# Side-chain substitutions in a minibinder against a MoaD family protein

The target is a MoaD family protein from Eubacteriales.

Target sequence: MIEIRLKTILGIVNLVGGLKEQKVYIEQDARVFDLLEILVLKYGHEFKQKIFDDSMEINRGIAMFINGRNIYALDGLKTKLCLGDEFLIFPPVGGG

Starting binder sequence: SEEEREILRGQFEQMKEGVERLRTALEENESPSLAEARERFEELVALMEEFEESIEAGEATDAAFVEFAELLDEVNDLIEAQ

Predicted structure:
């Protein structure tokens, strides 16, 4: 298991227990998609619907960054996560 | 790349809708308790405009976009704290 730092802002914060920052433990060599699946299992259907559409595609405008780099400048959902990585995710519209 | 720029532009356009919602909330509530939120909102608008110019110039960075998103979150929090 490796430890990563999950950061959330805006309309996702309330879907992950109100925590802007938390530690998440994932398999070695896990990818972004694996992390999202773990979060779906932990936080449930509301989180899933915020992130994924009915076809399991990422909803439009969801932004994801690893150590300040947009994942789509890397390998997208297939990007590997490493020990100590900071993963930031937020929705496109302020979650008021 | 052009794909990265398109994705970033799409994300930015969605975030601009969030800024407009905050503008409306501040305009509809004239409480002095929102003075800090108004000051930070002015900074947010300036940052949004600067970032938009950087997209047009092909110079936008992930760091600048994250800075914009974090300030948006901060203004939202200041409004919600009231």
């Amino acid at each position: 298991m490796i430890e990563i730092r999950l950061k959330t802002i805006l309309g996702i914060v309330n879907l992950v227990g109100g925590l802007k920052e938390q530690k998440v433990y994932i398999e070695q060599d896990a990818r972004v998609f694996d992390l999202l699946e773990i979060l779906v299992l932990k936080y449930g259907h509301e989180f899933k619907q915020k992130i994924f559409d009915d076809s399991m595609e990422i909803n439009r405008g969801i932004a994801m960054f690893i150590n300040g780099r947009n994942i789509y400048a890397l390998d997208g959902l297939k990007t590997k996560l490493c020990l100590g990585d900071e993963f930031l995710i937020f929705p496109p519209v302020g979650g008021g | 790349s052009e794909e990265e720029r398109e994705i970033l532009r799409g994300q930015f356009e969605q975030m601009k809708e969030g800024v407009e919602r905050l503008r409306t909330a501040l305009e509809e509530n004239e409480s002095p308790s929102l003075a800090e939120a108004r000051e930070r909102f002015e900074e947010l608008v300036a940052l949004m405009e600067e970032f938009e110019e950087s997209i047009e110039a092909g110079e936008a960075t992930d760091a600048a976009f994250v800075e914009f998103a974090e300030l948006l979150d901060e203004v939202n929090d200041l409004i919600e704290a009231q």

Every structure described here, and every gain, loss or tie in binding, is a computational estimate rather than a measurement.

## Helices 1 and 3 along the target's loops

With E4->M, the binder was predicted to match the starting design. In helix 1, the glutamate had rested against target A73, and methionine also reached target N70 and Y72. The extra nonpolar contact apparently added little, so E4 stayed.

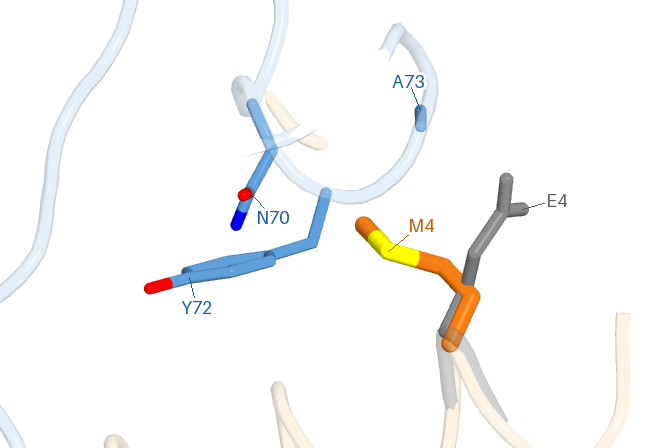
Binder E4->M beside target N70, Y72 and A73, with the old side chain gray, the new one orange and target residues blue. Here and below, any dashes link polar atoms that lie close in one sampled model; some don't hold up in repeat predictions, and the text doesn't count them.

The E4->K variant was also predicted to bind about as well as the start. Lysine kept the contact with target A73 and hydrogen-bonded to the backbone of target Y72. That even a charge reversal was tolerated suggested an undemanding position, and the substitution was set aside.

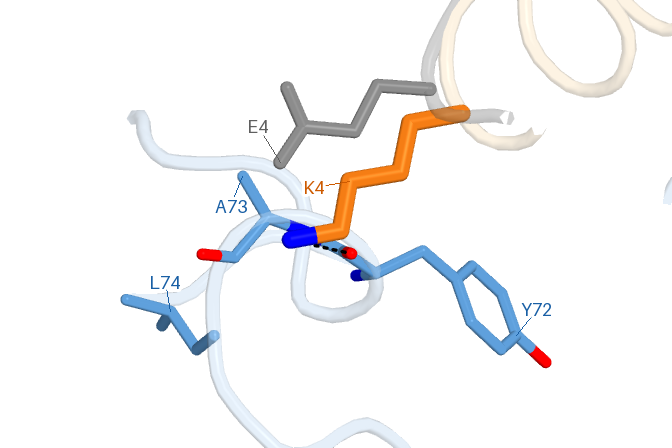
Binder E4->K near target Y72, A73 and L74.

The next variant combined M15->L + A69->W + D73->W, and the predicted outcome was a steep decline. Binder M15, in helix 1, had touched target L10 and F90. In helix 3, A69 had faced target F90, while D73 had bonded to the L10 backbone and K20 of the target. No reliable pose emerged. Two bulky tryptophans may have crowded the interface, but no single substitution could be blamed, and all were dropped.

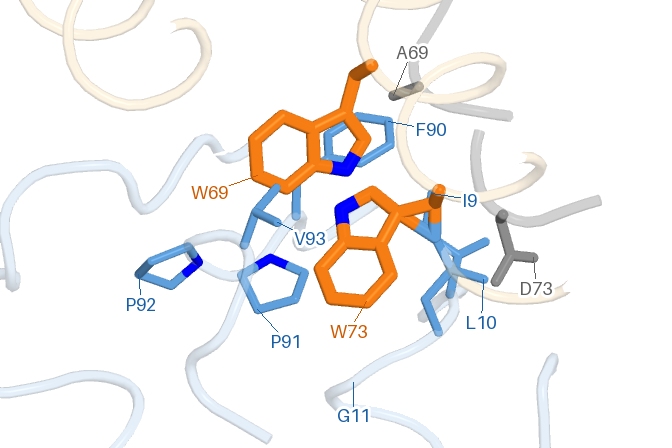
Binder D73->W + A69->W near target I9, L10, G11 and F90 through V93.

Relative to the starting design, Q11->L left predicted affinity unchanged. In helix 1, leucine preserved the glutamine's contact with target A63 but could not form its hydrogen bond to target N70. That bond therefore seemed dispensable, though with no gain to show, Q11 remained.

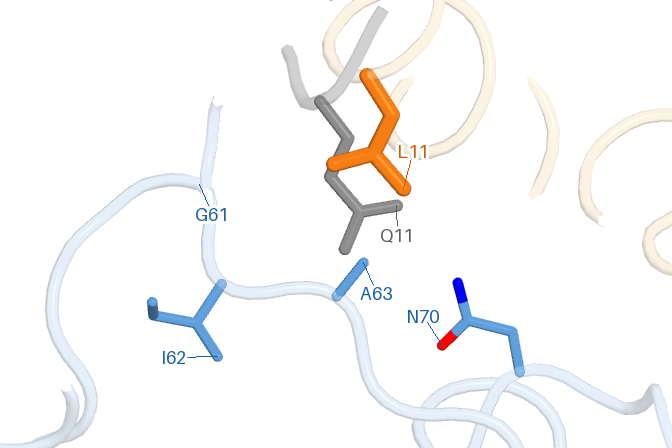
Binder Q11->L near target G61, I62, A63 and N70.

## Around target F65, F90 and A73

The modelled interaction of the V66->I variant gained strength over the start. In helix 3, valine had lain against F65 and L88 on the target's strands. Isoleucine kept both contacts and reached target G68, its additional carbon probably filling spare room on this hydrophobic surface. This became the best design so far.

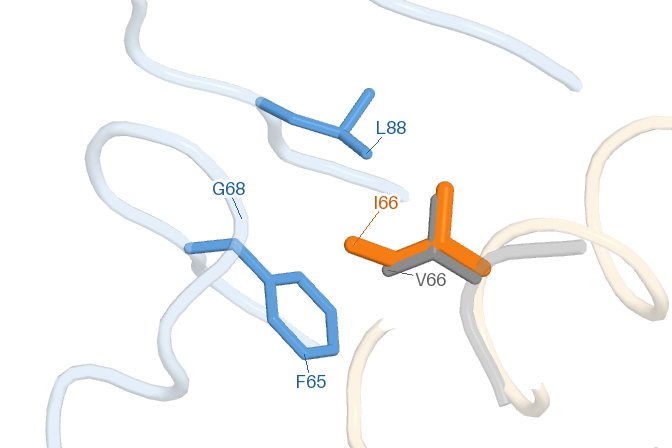
Binder V66->I with target F65, G68 and L88.

With D62->L, the binder was predicted to fall far behind the best design so far. This helix 3 aspartate had sat against target F65, R69 and N70, accepting a hydrogen bond from the N70 backbone. Leucine has no polar atoms to do that, which may explain why the variant could not be placed confidently on the target. D62 was retained.

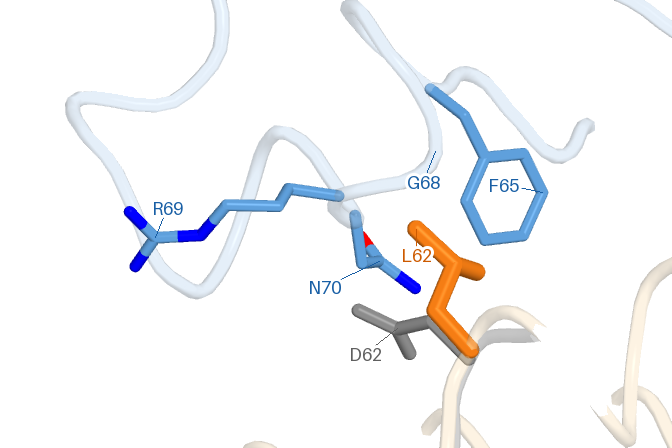
Binder D62->L, laid onto the earlier design's pose, near target F65, G68, R69 and N70.

The I66->M variant was predicted to bind much worse than the best design so far. Methionine touched the same target residues, F65, G68 and L88, so the contacts did not explain the drop. Perhaps the compact, branched shapes of valine and isoleucine suited the site better than a long, flexible chain. I66 stayed.

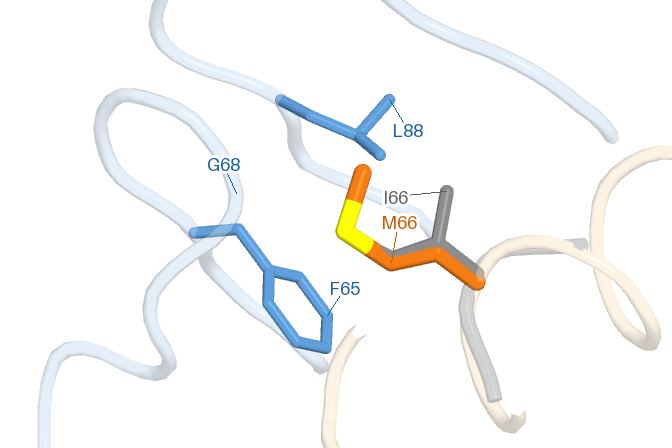
Binder I66->M with target F65, G68 and L88.

Back in helix 1, E4->D brought no change in predicted binding. The shorter aspartate only grazed target Y72 and A73, where glutamate had leaned on A73. Like methionine and lysine, it suggested that this position contributed little, and it was not adopted.

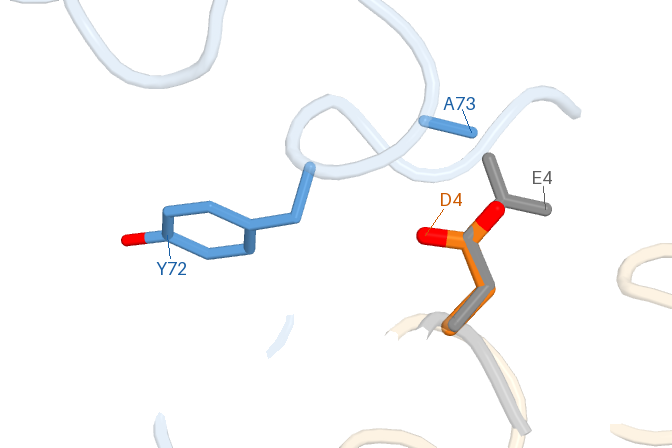
Binder E4->D near target Y72 and A73.

Against the best design so far, A69->G lowered predicted affinity. Alanine's methyl group had pressed on target F90, whereas glycine scarcely reached target I9 and F90. New contacts elsewhere, including binder I66 with target F90 and binder N76 with target L10, did not compensate. Glycine probably left a gap and may have loosened helix 3, so A69 was kept.

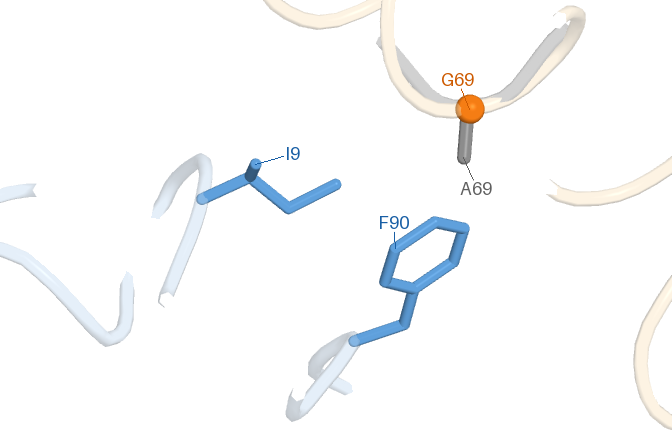
Binder A69->G near target I9 and F90.

## Helix 1 and target N70

The interaction made by the Q11->R variant was computed to be stronger than that of the best design so far. Arginine gave up the contact with target A63 and only brushed target N70, so its own contacts did not account for the gain. The binder sat differently, however: E17 met target G94, and binder F65 and F68 met target V93. Meanwhile, binder E4, I7 and M15 lost contact with target A73, Y72 and F90, respectively. The benefit may have come from this shift toward the target's C-terminal tail, and R11 was carried forward.

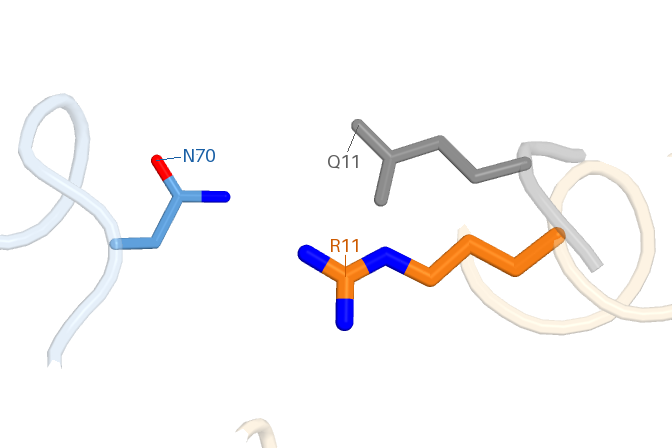
Binder Q11->R near target N70, with the old binder laid onto the new pose.

With E3->A, the binder was expected to equal the best design so far. Neither side chain made lasting contact with the target from the start of helix 1, so there was probably little to gain or lose. E3 remained.

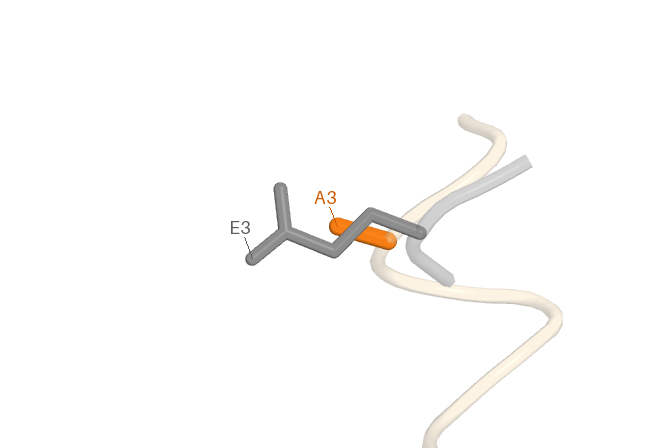
Binder E3->A, with no target residue close enough to be drawn.

The I7->F + R9->E + F12->L variant was predicted to bind better than the best design so far. None of these helix 1 positions had been in steady contact with the target, and afterward only F7 touched it, lightly, at N70. The contacts left the gain unexplained, although an effect on the binder's own packing or charge was possible. All three were carried forward together, with none individually credited.

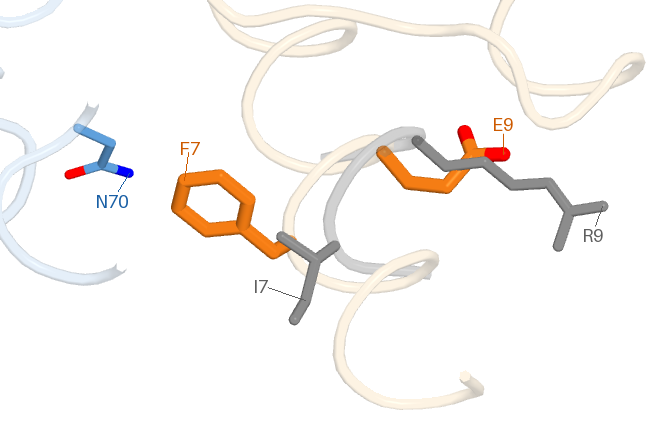
Binder I7->F + R9->E near target N70.

## The helix 3 face and its neighbors

Next came F7->V + F65->Q + I66->V, and the result was a large decline in predicted binding. Binder position 7 lost its faint contact with target N70, and position 66 no longer reached target G68. Binder F65 had lain against target F65, F90 and V93, but glutamine kept only a marginal contact with target F65. Losing that aromatic packing was a plausible cause, though it was not tested alone. The set was discarded.

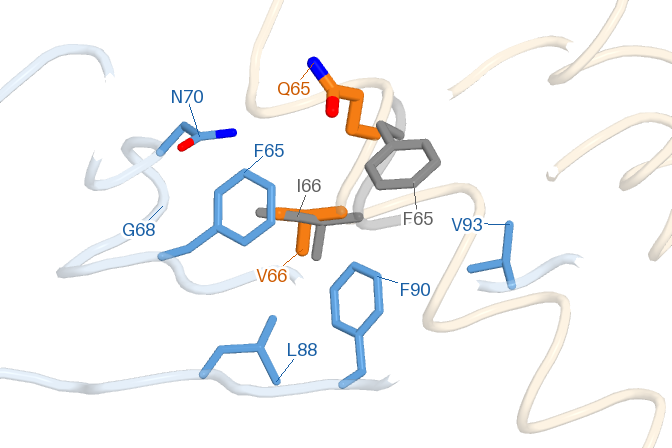
Binder I66->V + F65->Q near target F65, G68, N70, L88, F90 and V93.

Compared with the best design so far, A69->L sharply reduced predicted affinity. Leucine kept the contact with target F90 and added target V93, but binder Q14 lost its hydrogen bonds and packing with target G94. The larger side chain may have wedged the partners out of their preferred fit. Together with the glycine result, this suggested a space about the size of a methyl group, and A69 stayed.

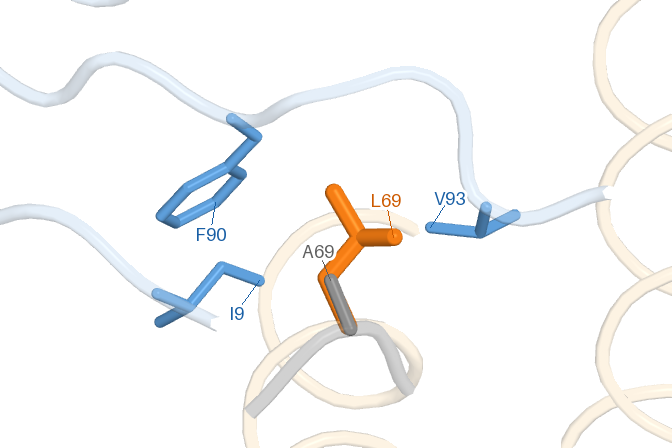
Binder A69->L with target I9, F90 and V93.

The D73->E variant's modelled interaction lost a great deal of strength against the best design so far. Like aspartate, glutamate touched target I9 and L10, hydrogen-bonded to the L10 backbone and formed a salt bridge with target K20. The contacts thus offered no explanation, though the longer chain may have made the same bonds with more strain. D73 was retained.

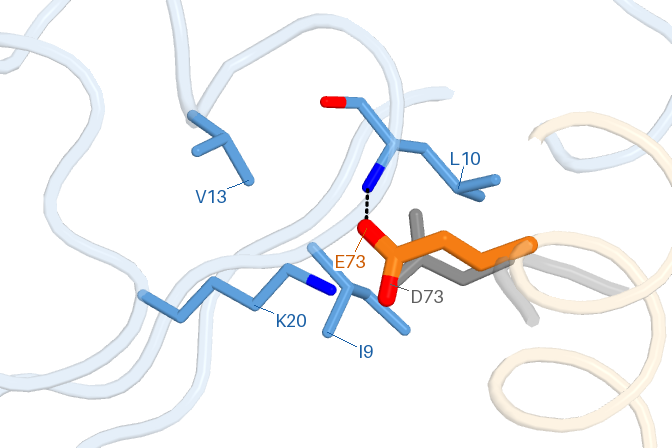
Binder D73->E near target I9, L10, V13 and K20.

With F65->W, the binder was predicted to be outperformed by the best design so far. Tryptophan still met target F65, F90 and V93, but two hydrogen bonds disappeared: one between the backbones of binder Q14 and target G94, the other from binder D62 to the target N70 backbone. The larger ring probably nudged these neighbors out of position, and phenylalanine stayed.

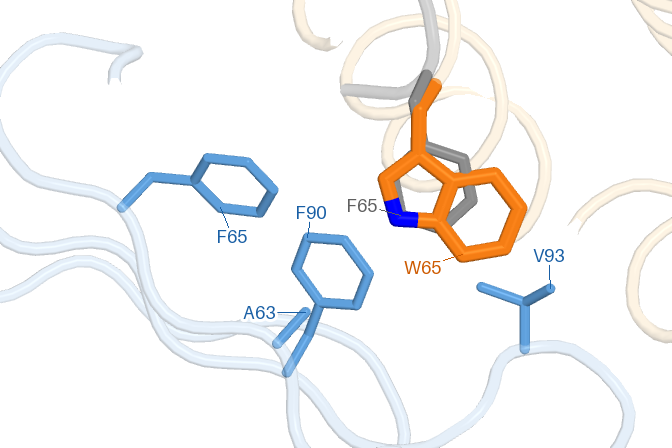
Binder F65->W with target A63, F65, F90 and V93.

## What the target wants from a binder

The best design overall carried I7->F + R9->E + Q11->R + F12->L + V66->I. It was predicted to bind far better than the start, with a confidently modelled interface.

Final binder sequence: SEEEREFLEGRLEQMKEGVERLRTALEENESPSLAEARERFEELVALMEEFEESIEAGEATDAAFIEFAELLDEVNDLIEAQ

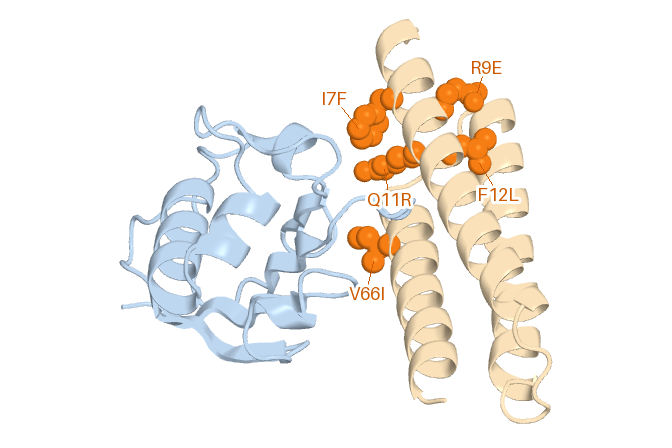
The final complex, with the target pale blue, the binder pale orange and side chains that differ from the start as orange spheres.

The predictions favored a closely fitted hydrophobic face on helix 3, set against target F65, L88, F90 and V93. On the binder, that meant phenylalanine at 65, branched isoleucine at 66 and small alanine at 69. Binder F68 and L72 also covered target V93, but were never varied.

Around this face, the predictions favored short acidic side chains: binder D62 bonding to the target N70 backbone, and D73 engaging the target's L10 backbone and K20. Binder E70 and D77, also never varied, formed salt bridges with target K7 and K20, respectively.

On helix 1, the preferred model had arginine at 11, with binder Q14, E17 and R21 holding the tail at target G94 and G95. Binder F7, E9 and L12 were favored only as a group, and positions 3 and 4 were indifferent to the substitutions tried.

The predictions argued against leucine at binder position 62, tryptophan at 65, methionine at 66, glycine or leucine at 69, and glutamate at 73. On helix 3, exact size and shape appeared to matter even when a replacement kept the same chemistry and touched the same target residues.